User: A tryptophan, flanked on its strand by a lysine and with an aspartate just beyond, marks this site on a TY-Chap N-terminal domain-containing protein from Actinomycetes.
The target is: MSDWNDFAGRLRRDLADLADEDIVVLVYGVGGVQFAQTPRLLLTEAITGPVHAPPVPEQQYAALVALGWSPPDVPHYTNWHLELPWPATSAQYDATTSRFVQTLRDVLNVPSPSDLAIKAWNDNTHKPLDLAIALSISQ
The starting nanobody is: QWQLVESGGGLVQAGGSLRLSCTASGFTVSNYVMGWYRQTAGNEREWVAFIDILGYTTYADSVKGRFTISRDNAKNTVYLQMNSLKPEDTAVYYCAAYSPSRISYSWGQGTPVTVSS

Here is the predicted structure of the unmutated complex.
């Protein structure tokens, strides 16, 4: 609980600092969240399993919809998705932070941020990112 | 710039096997959903198989049990092992990589596979 609060604070800072083509993937088991910064928008995603996997259980589906996620639409969207304008407002980043935490903790049942694995890189330079959330995950 | 180069296609008799390869440059295959599609003349590309960033695989029903997608990260290469081939598997096979920062697929040029009776 307090570790999720520390994670949320770090995530909020990282979201505001993303550069064009930054990609961040946070995973637990078959699921997770990811986000990708484009020149025009921030694509945010909830990962519920491999692409074209069987549908999630009805309760999980309803929870993701209630959080504001749109279901996958292959080939265009391989995951649950929601787009933000770039730049986004402070309120939009706050809402996105809360949605990611609720998705990970309450829908995907991630026990702690330290149970996540992270991959983060820039899709143009191919260099890894230096993110505040990495400190929550590595502890 | 991203490039995908397919190889390994050809002519094979029904019941035979082929292994397709897709070598990527400009990106790391393990960071993206990678897959195979196939296309016959006059039709849309049909999904065949995906491998996700965690290594989990999914298959179209028509190929399940006969085809296996795999990844060799050291060679930056994705494979499609095709066993028990049927004439209806005849198509041009395309490697695909999905980029969330582009919200789109990158495609190879395709490798033709012909399965004769």
């Amino acid at each position: 609980m307090s570790d999720w609060n520390d994670f949320a604070g770090r995530l909020r800072r990282d979201l505001a600092d993303l550069a064009d083509e930054d990609i961040v993937v946070l995973v637990y088991g078959v699921g997770g969240v990811q986000f990708a910064q484009t020149p025009r928008l921030l694509l945010t995603e909830a990962i519920t399993g491999p692409v074209h996997a069987p549908p999630v259980p009805e309760q999980q589906y309803a929870a993701l919809v209630a959080l504001g996620w749109s279901p996958p639409d292959v080939p265009h969207y391989t995951n649950w998705h929601l787009e933000l304008p770039w730049p986004a407002t402070s309120a939009q980043y706050d809402a996105t932070t809360s949605r990611f935490v609720q998705t990970l903790r309450d829908v995907l049942n991630v026990p702690s941020p330290s149970d996540l694995a992270i991959k983060a890189w820039n899709d143009n330079t191919h260099k890894p990112l230096d993110l505040a959330i990495a400190l929550s995950i590595s502890q | 710039q991203w490039q995908l180069v397919e190889s390994g296609g050809g002519l094979v008799q029904a019941g035979g096997s082929l292994r397709l390869s897709c070598t990527a440059s400009g990106f790391t295959v393990s960071n993206y959903v990678m897959g195979w599609y196939r296309q016959t003349a006059g039709n849309e590309r049909e999904w065949v198989a995906f491998i996700d960033i965690l290594g989990y695989t999914t298959y179209a029903d028509s190929v399940k049990g006969r085809f296996t997608i795999s990844r060799d990260n050291a060679k930056n290469t994705v494979y499609l092992q095709m066993n028990s081939l049927k004439p209806e598997d005849t198509a041009v096979y395309y490697c695909a990589a999905y980029s969330p920062s582009r919200i789109s697929y990158s495609w190879g040029q395709g490798t033709p596979v012909t399965v004769s009776s």

Advisor: Every structure and binding effect here is a computed prediction, with nothing measured. Numbering runs sequentially along each chain, without an antibody scheme. Each round edits the best binder so far, called the parent sequence.

User: F to T at position 50, L to I at 54 and S to Y at 99: keep or toss?

Advisor: Toss; predicted binding worsens. In CDR2, the smaller T50 gives up packing against target V51 and H52, while I54 holds target V27 but loses V30. In CDR3, Y99 drops serine's hydrogen bond to target D123.

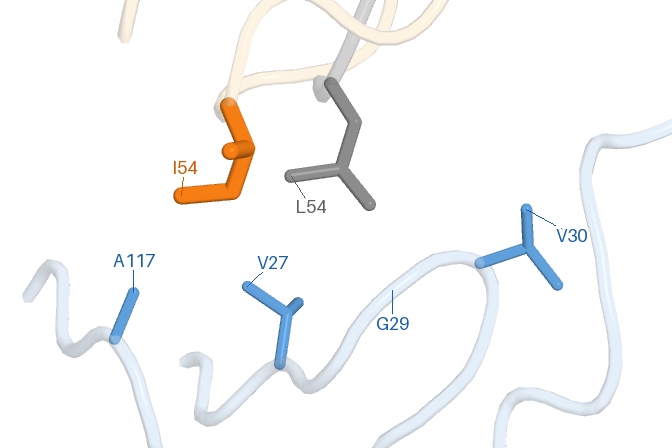
L to I at position 54 near target V27 and V30, with the old side chain gray, the new orange and target residues blue. Only one of the repeated predictions is pictured each time, with dashes for its possible hydrogen bonds; the discussion ignores those that don't recur across predictions.

User: Y to R at position 32, T to A at 58 and I to R at 103: gain, loss or wash?

Advisor: A predicted loss. CDR1's R32 trades packing and hydrogen bonds with target W121 and D123 for a salt bridge to D123. CDR2's A58 releases the target's P50 to H52 loop, and the binder shifts. CDR3's R103 pairs with target E83, apparently without compensating.

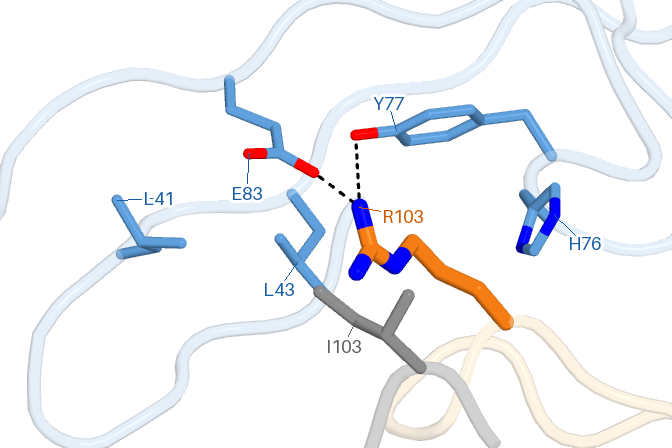
I to R at position 103, near target L43, Y77 and E83.

User: True or false: Y to H at position 32, S to D at 99 and Y to K at 105 boost affinity.

Advisor: False; predicted affinity falls sharply. The parent's Y32 and S99 bond to target D123, and its Y105 rests against target P75. The variant cannot be placed reliably, so repulsion between binder D99 and target D123 is only a guess.

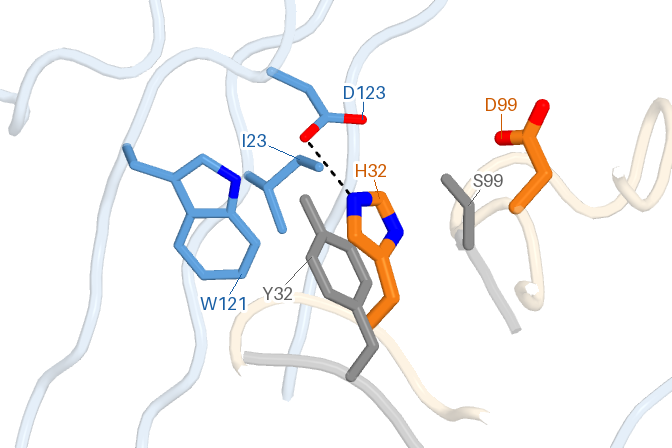
Y to H at position 32 and S to D at 99, near target W121 and D123.

User: Is binding impaired by V to S at position 33, Y to L at 98 and S to G at 101?

Advisor: Yes, severely, in the prediction. S33 loses target V51, L98 keeps target T78 but cannot bond to H76's backbone, and G101 lacks the hydroxyl that reaches target D123. The binder shifts, also breaking its Y32 bond to target W121.

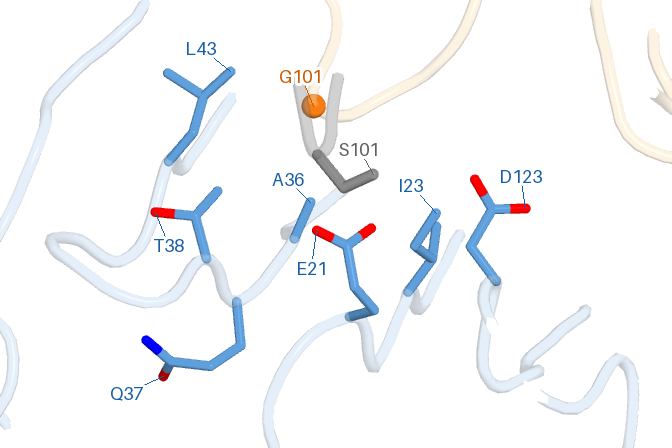
S to G at position 101, near target I23, A36 and D123.

User: Do N to R at position 31, L to F at 54 and Y to R at 105 improve affinity?

Advisor: No, modelled affinity drops steeply. The original residues lie against target W121, V27 and P75, respectively. Added bulk or charge may fit poorly, but no dependable arrangement emerges to show it.

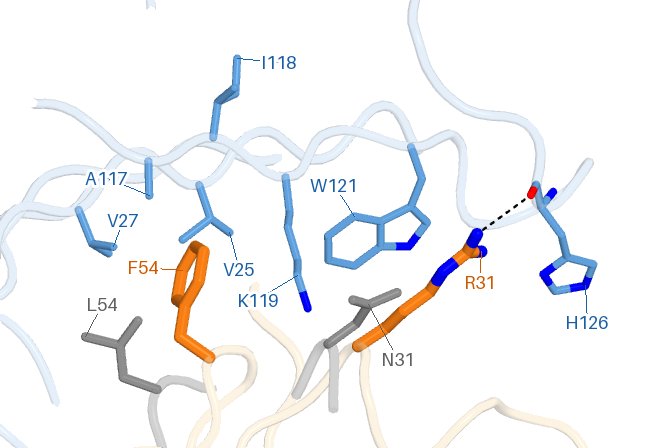
L to F at position 54 and N to R at 31, near target V27, K119 and W121.

User: Might F to I at position 27, S to G at 30 and N to L at 31 weaken binding?

Advisor: Yes, much poorer binding is expected. In the parent's CDR1, F27 grazes target H126, S30's backbone bonds to target K119, and N31 meets target W121. The variant's placement is too uncertain to explain the drop.

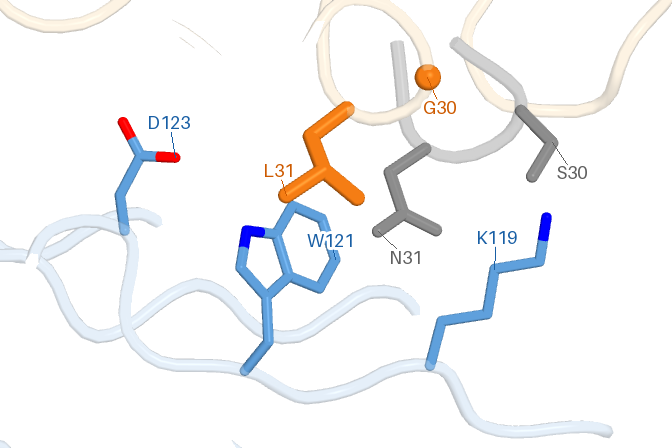
N to L at position 31 and S to G at 30, near target K119 and W121.

User: Y to H at position 32, L to F at 54 and T to H at 58: keep or toss?

Advisor: Toss; predicted binding is far worse. The edits replace the binder's partners for target W121 and D123, V27 and V30, and the P50 loop together. Without a trustworthy structure, the blame cannot be divided.

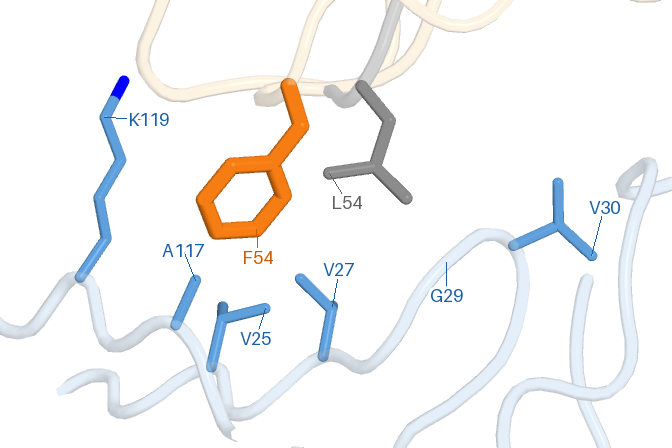
L to F at position 54, near target V25, V27 and V30.

User: Quick check on G to S at position 26, F to I at 27 and S to D at 30: gain, loss or wash?

Advisor: A predicted gain, and all three enter the parent sequence. S26 and I27 meet target H126 much as before. D30 keeps the backbone bond to target K119 and adds a salt bridge, a plausible cause, though it is not isolated. Binder W47 and F50 also move from target H52 and V51 toward V74 and P75.

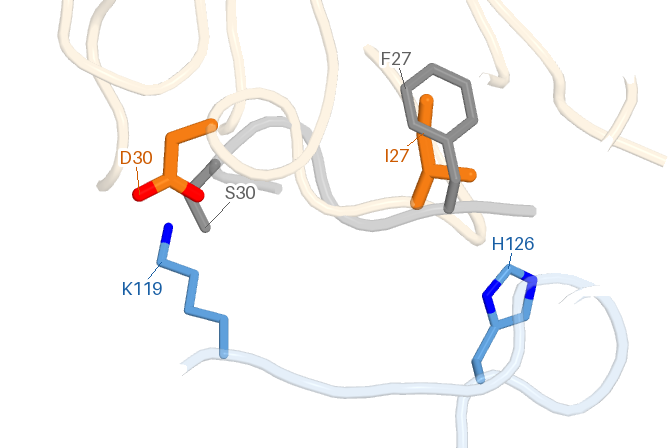
S to D at position 30 and F to I at 27, near target K119 and H126.

User: True or false: S to G at position 26, Y to H at 32 and T to Y at 58 raise affinity.

Advisor: False; computed affinity goes far down. G26 loses the backbone bond to target H126, and the shorter H32 leaves target W121 and only brushes D123. Y58 turns light contact into packing against target H52 and T78, seemingly too little to compensate.

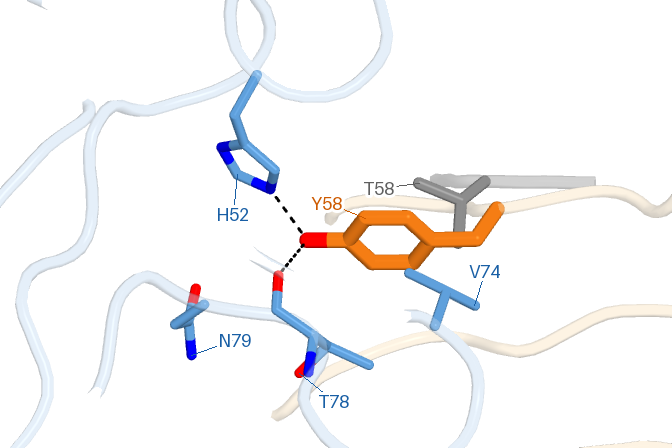
T to Y at position 58, near target H52, V74 and T78.

User: Is binding impaired by F to L at position 50, T to Y at 58 and S to T at 101?

Advisor: Not at all; predicted binding is enhanced, and this becomes the parent sequence. Y58 spreads across target G49, P50, V74 and T78, perhaps using room left by L50, which keeps target P75 but releases V74 and T78. T101 preserves serine's packing against target E21 and I23 and its bond to D123.

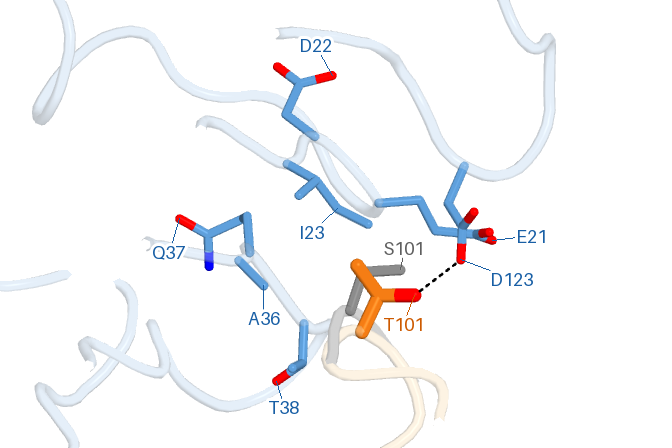
S to T at position 101, near target E21, I23 and D123.

User: Do L to F at position 50, D to T at 52 and P to S at 100 improve affinity?

Advisor: No, expected affinity drops greatly. F50 loses target P75, and T52 loses faint contact with target I47 and N79. S100 only skims the surface where proline nestles against target I23 and A36, and may loosen CDR3.

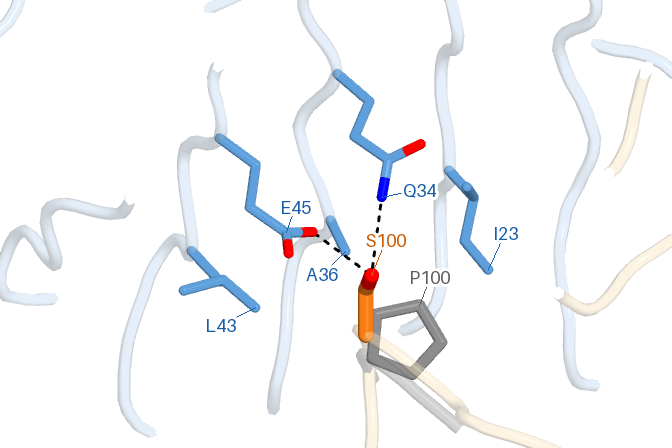
P to S at position 100, near target I23 and A36.

User: Might Y to M at position 58, S to A at 99 and Y to V at 105 give poorer binding?

Advisor: Yes, far poorer binding is expected. The binder gives up the ring covering target P50 and V74, a serine near target D123, and the tyrosine now bonding to target P75's backbone. Where the replacements sit is unresolved.

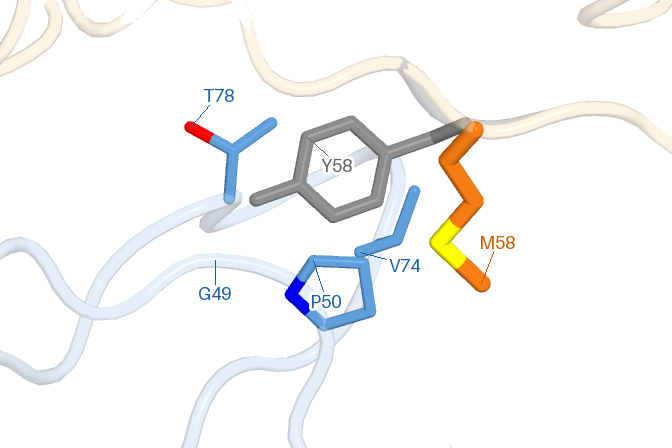
Y to M at position 58, overlaid on the parent's pose near target G49, P50, V74 and T78.

User: Y to K at position 32, L to Y at 54 and Y to Q at 58: keep or toss?

Advisor: Toss; modelled binding worsens greatly. Flexible polar chains replace the rings against target W121 and P50, and Y54 may crowd leucine's niche by target V27, G31 and I47. This is inference, since no reliable complex emerges.

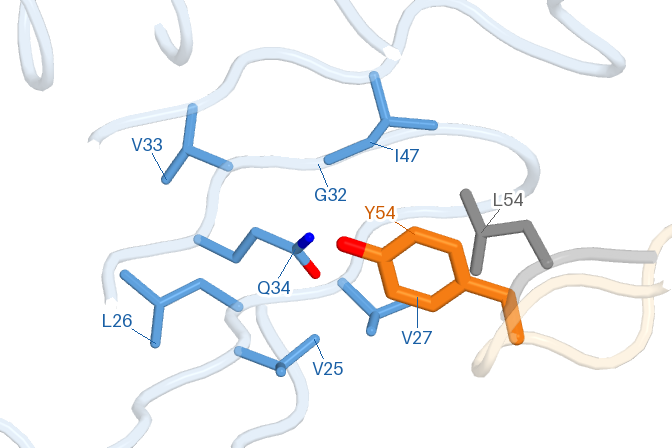
L to Y at position 54, near target V25, V27 and I47.

User: Y to H at position 32, S to D at 99 and I to G at 103: gain, loss or wash?

Advisor: A predicted loss. H32 bonds to target D123 but loses W121, and D99 finds no lasting partner. The binder shifts, and G103 swaps packing against target T38, L41 and L43 for backbone bonds to T78, probably a poor exchange.

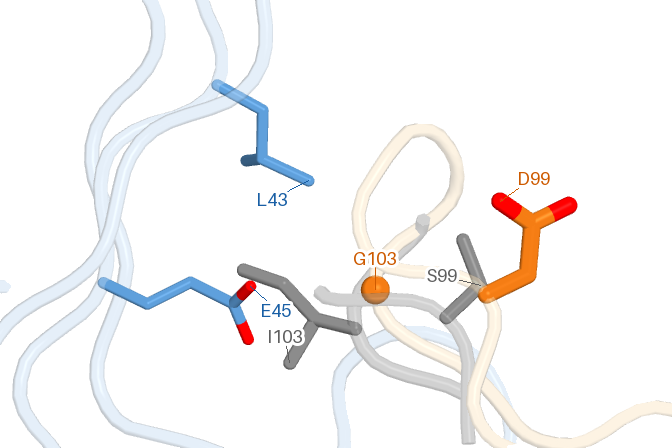
I to G at position 103 and S to D at 99 near target L43 and E45, with the parent overlaid on the new pose.

User: True or false: N to L at position 31, Y to L at 32 and T to R at 101 boost affinity.

Advisor: False; predicted affinity plunges. L31 still touches target K119 and W121 but loses the hydrogen bond to K119, and L32 leaves target W121 and D123. R101 forms salt bridges with target E21 and D123, yet the binder shifts and its I53 loses target V25 and I47.

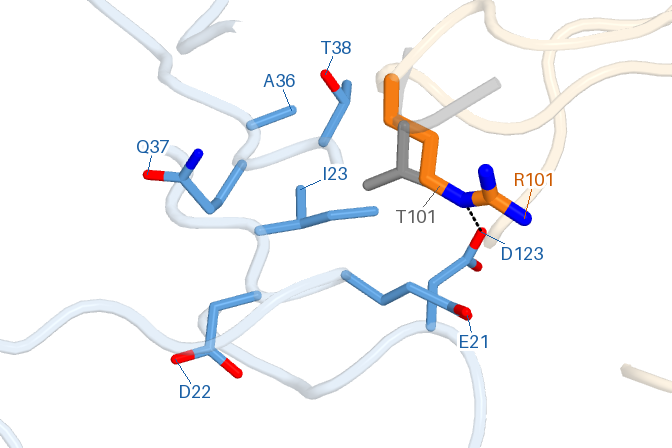
T to R at position 101, near target E21, I23 and D123.

User: Which design is best overall, and what does this target want?

Advisor: The parent sequence from round ten, carrying S26, I27, D30, L50, Y58 and T101, is predicted to bind far better than the start, with a confidently modelled interface.
Its sequence is: QWQLVESGGGLVQAGGSLRLSCTASSITVDNYVMGWYRQTAGNEREWVALIDILGYTYYADSVKGRFTISRDNAKNTVYLQMNSLKPEDTAVYYCAAYSPTRISYSWGQGTPVTVSS

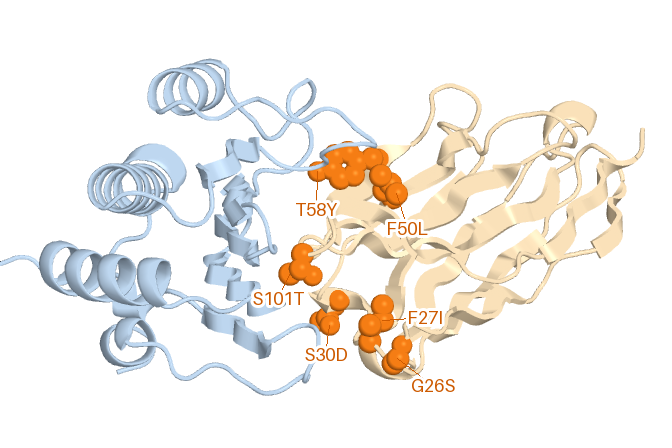
The final complex, with the target pale blue, the binder pale orange and side chains that differ from the start as orange spheres.

In CDR1, the predictions favor an acid at position 30 facing target K119, an amide at 31 bonding to that lysine, and a tyrosine at 32 engaging target W121 and D123. Every variant replacing that tyrosine fares worse, though always alongside other edits.

Around CDR2, they favor aliphatic side chains at 53 and 54 against target V25, V27 and I47, tyrosines at 56 and 58 around target P50, and leucine at 50 with framework W47 against target P75. In CDR3, they favor proline at 100 against target I23 and A36, a small hydroxyl side chain at 101 for target D123, isoleucine at 103 for target L41 and L43, and tyrosine at 105 for target P75's backbone.

They disfavor combinations that put aromatics at 54, strip away these packing side chains, or gain salt bridges at the cost of existing packing.